The target is a YaeQ family protein from Planctomycetota.

Target sequence: MGSKVNILRVNLNISDLDRNYYQEHKFTIAHQPPETGIYIIARILAFTLNAHERLVYTKGTDTKHEPAIWQKDLTDAIESWIEIGETDVKRTRKACSRSKHVIIYTYKEGSSAIWWENKSSKFNLLKNLSVISLPAQALEDLALMIDRTMEWQCTIQDRHVWIINNDRTVEFDPIILKEQEL

Starting binder sequence: MSKLLKKLLKMAKALFKQYKEFAKDAEDPENKKPLKNFAKKFIAFAKQMILETEKGSPKNNKMISELEKILATDVNDAKGMAKAMENFLKAVE

Predicted complex (target, then binder):
């Protein structure tokens, strides 16, 4: 009876020097078993790296038609469609046709390399797609920083990411498997 | 100097540069939030740099003293804050 939804309070103080973006984002994340700490971190990092005042997590109630995270403009057009996990080609192609930009974040470094090797020829045809792998060591280190209340200083420059809480530092480079075309 | 300390120092210098850019027009209400944000980030990096130095060494003690001056500086005093940040960076080098 004790395995219930845990509510995690997240405060991200973001300084993204690559985008000149400087904002605090306060939100909650529901943590339900069997959801892993790694997946929670991947969701937070995907948000951090793409932070914007209109960026939102979806509710997860309509996964066929919604990504994990998206940003829409004021006309309801999809600016960014963000997937978390190895996403099949058909779903990705559809997302690319409906969105200005699509980003896939993978977080299973070994299996993601194999997945990418097998899928890259089809994904490389999609001009508005980025595919980014999150390094396993950084995810493991950040998972140890998960707490009911998290207050993180997030700094990004030259695609290098710094996550600092009171006494811990995690730093890494996201692994860019595919970069969208301008 | 350790590899991590060098990386922390490089990032702290970048934050200081950004702080000075916004400080050029500190009276602009739209710059108040960025100035406070960059100072907060600089402090976070400064604390990590102190952890990367030998506890009790002369360098460690000087860095702590300079951080205390930063923490004592009025957040609305952009000129004083920039000077305090500069002095901390000099203590690292």
């Amino acid at each position: 009876m004790g395995s219930k939804v845990n509510i995690l309070r997240v405060n991200l103080n973001i300084s993204d020097l690559d985008r000149n973006y400087y904002q605090e984002h306060k939100f909650t994340i529901a943590h339900q078993p069997p959801e892993t700490g790694i997946y929670i971190i991947a969701r937070i990092l995907a948000f951090t790296l793409n932070a914007h005042e209109r960026l939102v997590y979806t509710k997860g109630t309509d996964t066929k038609h919604e990504p994990a995270i998206w940003q829409k403009d004021l006309t309801d057009a999809i600016e960014s469609w963000i997937e978390i996990g190895e996403t099949d080609v058909k779903r990705t192609r559809k997302a690319c046709s409906r969105s200005k930009h699509v980003i896939i974040y993978t977080y299973k470094e070994g299996s993601s390399a194999i997945w990418w090797e097998n899928k890259s020829s089809k994904f490389n045809l999609l001009k508005n797609l980025s595919v980014i792998s999150l390094p396993a060591q950084a995810l493991e280190d950040l998972a140890l920083m998960i707490d009911r209340t998290m207050e993180w200083q997030c700094t990004i420059q030259d695609r290098h990411v710094w996550i600092i809480n009171n006494d811990r530092t995690v730093e890494f480079d996201p692994i860019i498997l595919k970069e969208q075309e301008l | 100097m350790s590899k991590l300390l060098k990386k922390l120092l490089k990032m702290a210098k970048a934050l200081f540069k950004q702080y000075k850019e916004f400080a050029k027009d500190a009276e602009d209400p739209e710059n108040k939030k960025p100035l406070k944000n960059f100072a907060k980030k600089f402090i976070a990096f400064a604390k990590q740099m102190i952890l990367e130095t030998e506890k009790g060494s002369p360098k460690n003690n000087k860095m702590i003293s300079e951080l205390e001056k930063i923490l004592a500086t009025d957040v609305n005093d952009a000129k004083g804050m920039a000077k305090a940040m500069e002095n901390f960076l000099k203590a690292v080098e």

Every structure described here, like every gain, loss or tie, is a computational estimate rather than a measurement.

The first variant changes alanine 14 to glutamate in the binder's first helix, where the alanine just grazes the target's Leu17 and Gln157. The substitution is predicted to weaken binding greatly. The variant cannot be placed reliably on the target, so there are no new contacts to read. One plausible reason is that a charged carboxylate would have to shed water beside the nonpolar Leu17. The starting design remains the parent, the best design so far and the base for the next variant.

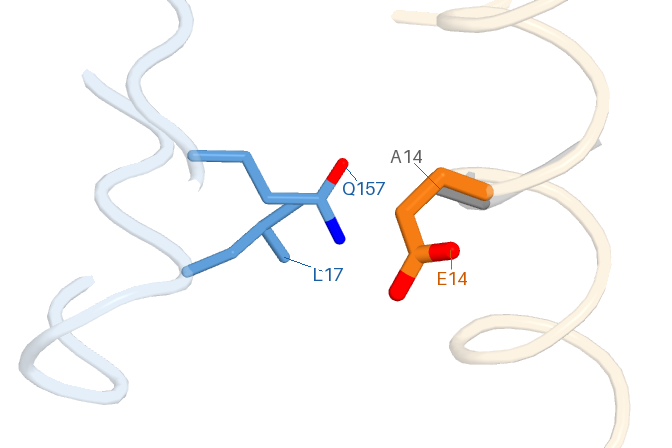
Alanine 14 to glutamate, overlaid on the parent's pose, with the old side chain in gray, the new one in orange and the target's Leu17 and Gln157 in blue. These views use one predicted model apiece and draw its polar contacts as dashes; the text follows the consensus of the predictions, so the two can differ.

On the binder's second helix, the next substitution is lysine 40 to tyrosine. The lysine makes only glancing contact with the target's Asn13 and Gln153. This change is expected to hurt, and it is dropped. Again no dependable bound structure emerges, though a rigid ring may be harder to accommodate here than a flexible chain.

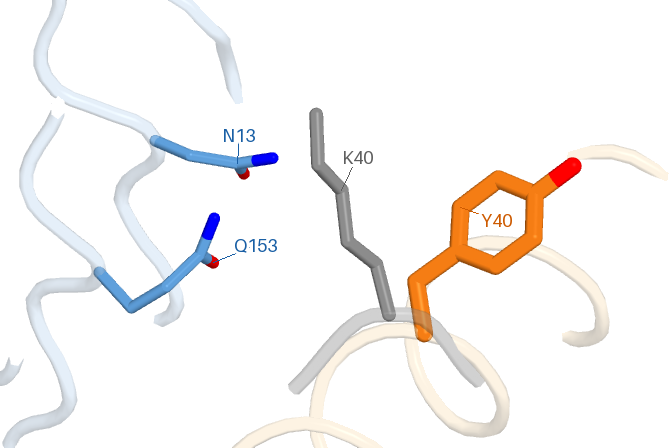
Lysine 40 to tyrosine, with the target's Asn13 and Gln153.

Farther along that helix comes phenylalanine 45 to isoleucine. In the parent, the ring rests against the target's Thr155, Trp162 and Ile164. By the score, the variant is far inferior, so the phenylalanine stays. How the variant would sit on the target is uncertain, but a shorter, branched side chain probably cannot cover this largely nonpolar strand surface as a broad ring does.

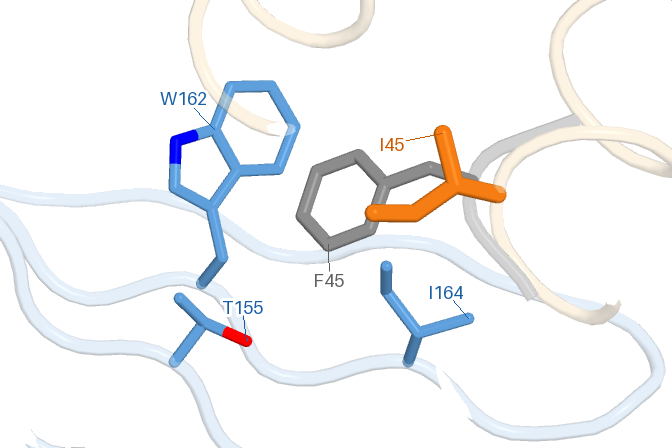
Phenylalanine 45 to isoleucine, with the target's Thr155, Trp162 and Ile164.

One turn back, a variant changes lysine 41 to serine. The lysine lies against the target's Ser15, Gln153 and Cys154, and hydrogen bonds to Gln153 and the backbone of Asn13. Serine is predicted to strengthen binding greatly, and this variant becomes the parent. Ser41 hydrogen bonds to the target's Ser15, while the backbone of the binder's Asn37 gains a hydrogen bond to the target's Asn13. For all its contacts, the long lysine may have been crowding the interface, whereas a small polar residue lets the helix settle against the strands.

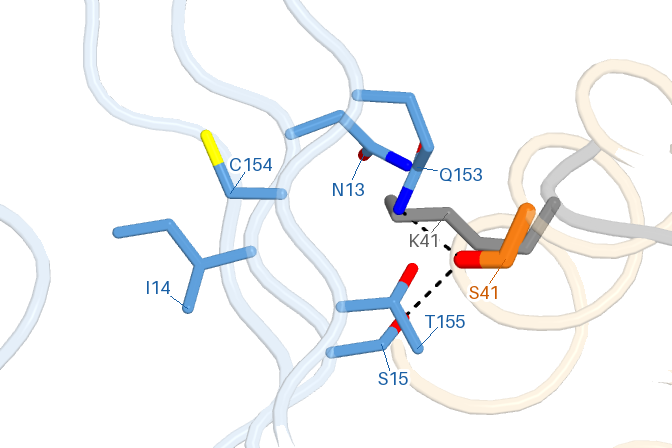
Lysine 41 to serine, with target residues including Asn13, Ser15, Gln153 and Cys154.

In the first helix, lysine 7 to glutamine alters a binder residue that leans on the target's Trp162 and forms a salt bridge with Glu171. The substitution is expected to hurt and is not kept. Glutamine still touches Trp162, but a neutral amide cannot form the salt bridge, which makes the lost charge pairing the likely cost.

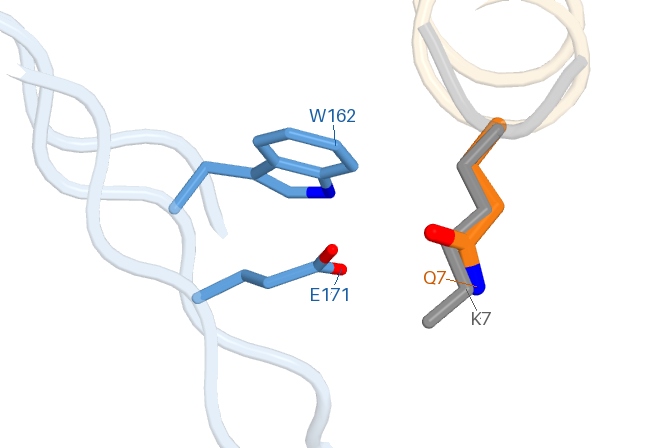
Lysine 7 to glutamine, with the target's Trp162 and Glu171.

The next variant changes the binder's leucine 15 to phenylalanine, also in the first helix. The leucine only brushes the target's Thr155. Binding is predicted to weaken sharply, and the parent stands. The ring reaches the target's Ser15, Leu17 and Thr155, but the binder's Gln18 loses contact with the target's Leu17, as does the binder's Asn37 with the target's Tyr22. The added bulk seems to win its own contacts by pushing its neighbors away from theirs.

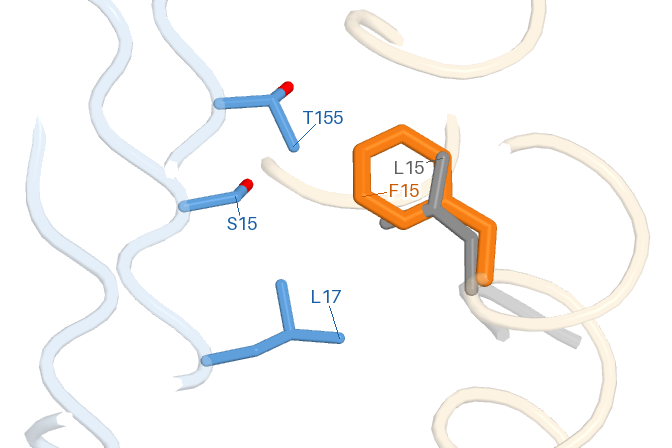
Leucine 15 to phenylalanine, with the target's Ser15, Leu17 and Thr155.

Phenylalanine 38 to isoleucine replaces a ring on the binder's second helix that sits against the target's Leu17 and Tyr22. This variant is superior by the score and takes over as parent, with Ser41 still in place. Ile38 keeps the contact with Tyr22 and gives up Leu17. Nearby, the binder's Lys33 settles against the target's Gln23, the binder's Gln18 leaves Leu17, and the binder's Asn37 rearranges its hydrogen bonds, gaining one to the backbone of Tyr22. A smaller nonpolar side chain may allow this part of the helix to fit better along the target.

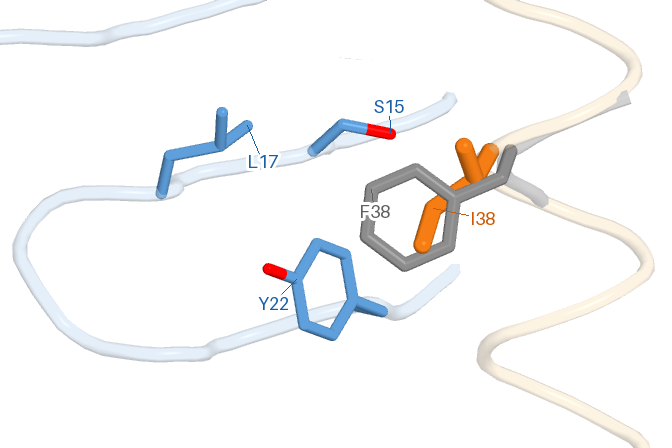
Phenylalanine 38 to isoleucine, with the target's Ser15, Leu17 and Tyr22.

Next is alanine 44 to leucine, where the binder's second helix presents a methyl group to the target's Gln153 and Ile164. Leucine is predicted to weaken binding, so alanine is retained. The larger side chain touches the same target residues. The binder's Asn37 and Ser41 gain hydrogen bonds, but Asn37 loses its bond to the target's Tyr22, and the binder's Lys40 and Gln48 come away from the target's Asn13 and Ile164, respectively. The helix probably has to shift to make room.

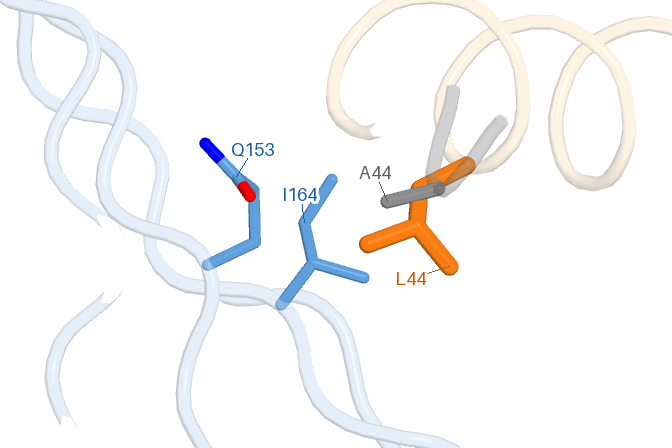
Alanine 44 to leucine, with the target's Gln153 and Ile164.

Another variant changes the binder's lysine 40 to leucine. In the current parent, the lysine rests on the target's Asn13. The change is expected neither to help nor to hurt, and lysine stays. Leucine makes the same contact, which suggests that the charge is dispensable in this parent. Tyrosine's trouble, in an earlier parent, may therefore have been its size or shape.

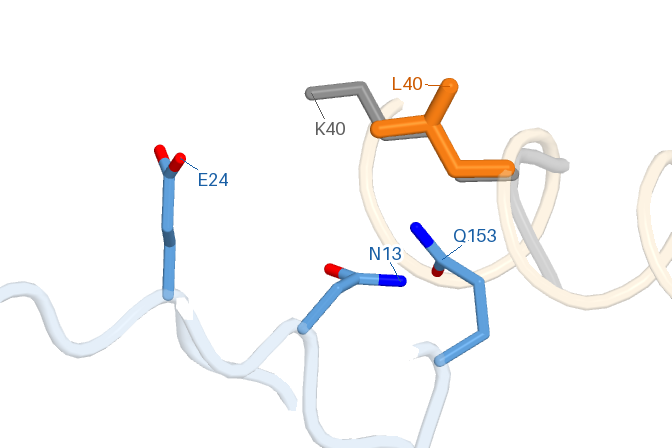
Lysine 40 to leucine, with the target's Asn13, Glu24 and Gln153.

A turn away on the same helix, the substitution is asparagine 37 to threonine. The asparagine touches the target's Asn13, Tyr22 and Gln23, hydrogen bonds to the backbone of Tyr22, and uses its own backbone to bond with Asn13 and Ser15. Threonine is expected to help, and it is carried forward with Ser41 and Ile38. It keeps the backbone bond to Asn13 and the contacts with Tyr22 and Gln23. The binder's Lys40 gains a salt bridge to the target's Glu24, although the binder's Lys7, Lys33 and Gln48 lose some contact. The compact side chain may suit the space better and make that charge pairing easier.

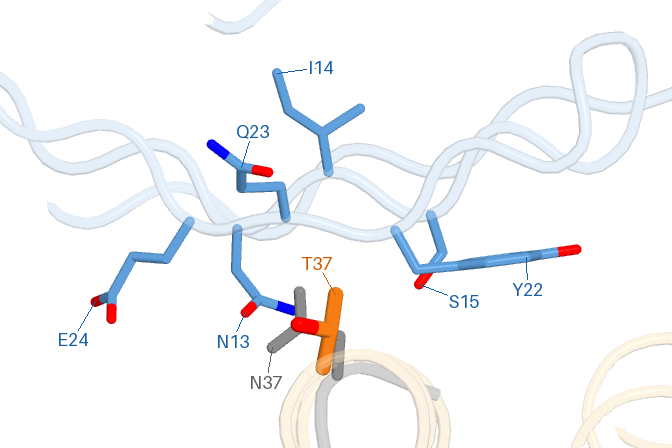
Asparagine 37 to threonine, with target residues including Asn13, Tyr22, Gln23 and Glu24.

Next door, isoleucine 38 to leucine moves the branch point of a binder side chain that lies against the target's Tyr22. By the score the two designs are about level, and the parent is unchanged. Leucine also meets Tyr22, so moderate size and nonpolar character appear to matter more here than exact shape.

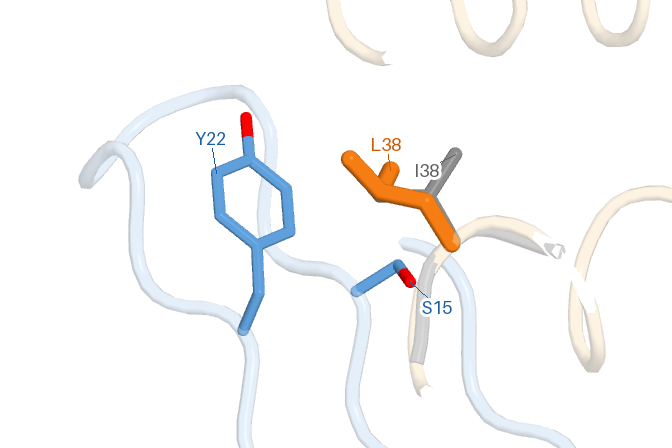
Isoleucine 38 to leucine, with the target's Ser15 and Tyr22.

Back in the binder's first helix, a variant changes alanine 14 to leucine. The alanine is still at the edge of contact with the target's Leu17 and Gln157. Predicted binding stays about the same, and the substitution is not adopted. Leu14 makes fuller contact with Gln157, while the binder's Leu15 loses the target's Thr155, perhaps an even trade. Since a larger residue fits in this parent, glutamate's earlier penalty more likely came from charge than from size.

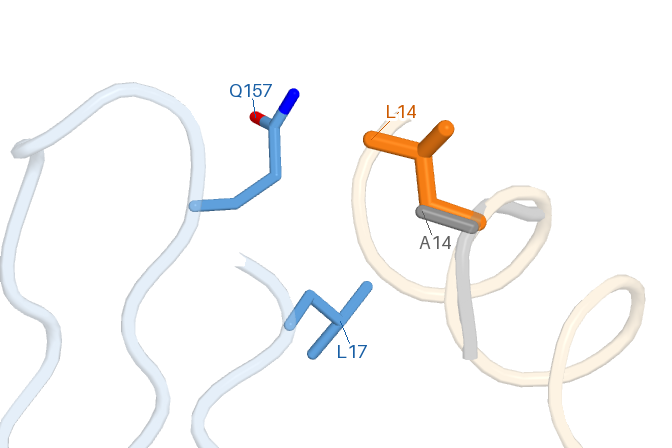
Alanine 14 to leucine, with the target's Leu17 and Gln157.

Threonine 37 to lysine replaces a second-helix residue that touches the target's Tyr22 and Gln23 and bonds through its backbone to Asn13. The result is inferior by the score, so threonine remains. Lys37 keeps the Tyr22 and Gln23 contacts, hydrogen bonds with the target's Asn13 and Ser15, and forms a salt bridge with Glu24. However, the binder's Lys40 loses its own bridge to Glu24, and the binder's Ser41 loses a hydrogen bond to Asn13. The new lysine seems mostly to take partners from its neighbors.

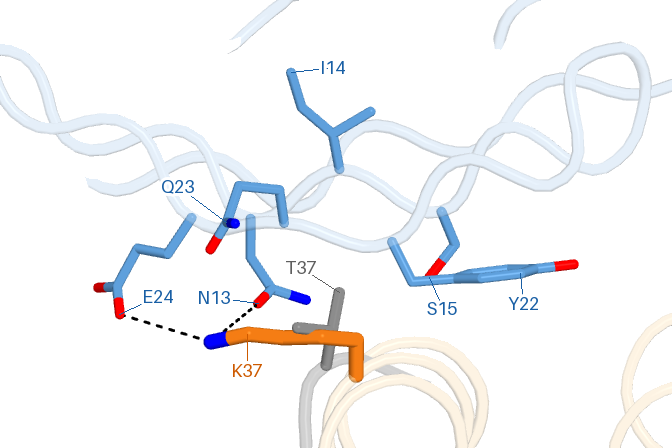
Threonine 37 to lysine, with target residues including Asn13, Ser15, Tyr22, Gln23 and Glu24.

In the binder's first helix, methionine 11 to glutamine changes a side chain that lies across the target's Gln157 and Trp162. Binding is predicted to be essentially unchanged, and methionine is kept. The glutamine touches the target's Thr155 and Trp162 and hydrogen bonds to Gln157 and Trp162. Those bonds may only just repay the cost of taking an amide out of water.

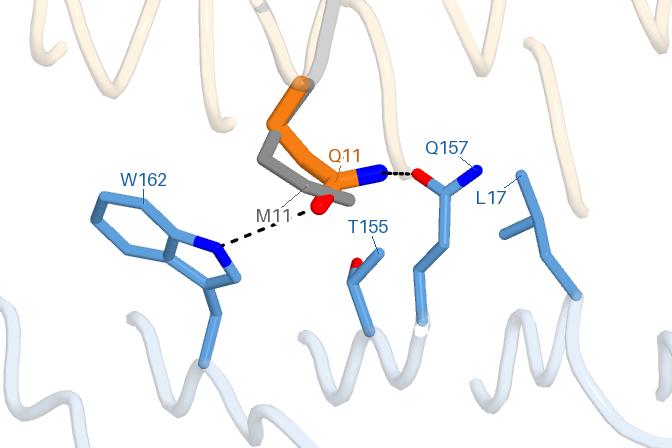
Methionine 11 to glutamine, with the target's Leu17, Thr155, Gln157 and Trp162.

Early in the binder's second helix, proline 34 to alanine removes a ring that rests on the target's Tyr22. The expected effect is neutral, and proline stays. Alanine holds the same contact, and the binder's Gln18 gains a hydrogen bond to that tyrosine with no evident benefit. Either compact residue apparently serves here.

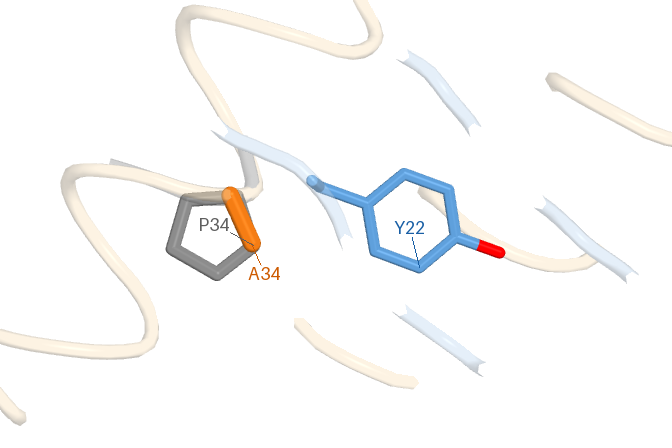
Proline 34 to alanine, with the target's Tyr22.

The best design overall combines lysine 41 to serine, phenylalanine 38 to isoleucine and asparagine 37 to threonine. It is far superior to the start by the score, and its interface is predicted with confidence.

Final binder sequence: MSKLLKKLLKMAKALFKQYKEFAKDAEDPENKKPLKTIAKSFIAFAKQMILETEKGSPKNNKMISELEKILATDVNDAKGMAKAMENFLKAVE

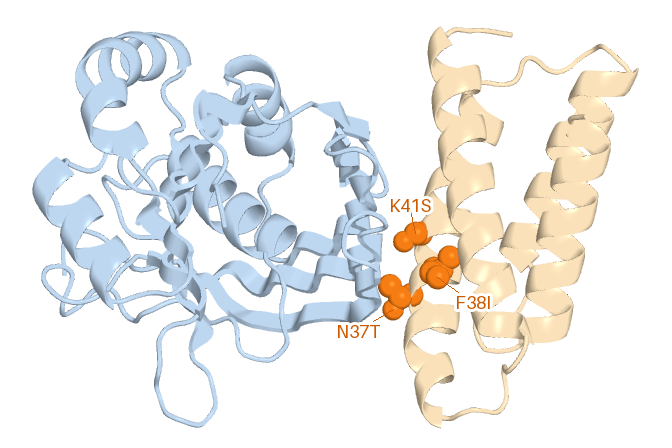
The whole final complex, with the target in pale blue, the binder in pale orange and the side chains that differ from the start as orange spheres.

For this target, the predictions favor a pair of helices laid across its strands. At one end, the binder's Leu4, Lys7, Leu8, Met11 and Phe45 gather around the target's Trp162. Binder position 45 does much better with a broad aromatic ring than with isoleucine, position 7 prefers a positive charge facing the target's Glu171, and position 11 accepts methionine or glutamine. At the other end, the target's Tyr22 is best served by modest side chains on the binder: proline or alanine at 34, threonine at 37, and isoleucine or leucine at 38. Beside them, the binder's Lys40 can pair with the target's Glu24.

Between these patches, the predictions favor small residues on the binder, above all serine at 41, along with alanine at 44. They disfavor aromatic bulk at binder positions 15, 38 and 40, a negative charge at 14, and a lysine at 37 that competes with its neighbors. An added contact is most likely to help when the surrounding residues can keep theirs.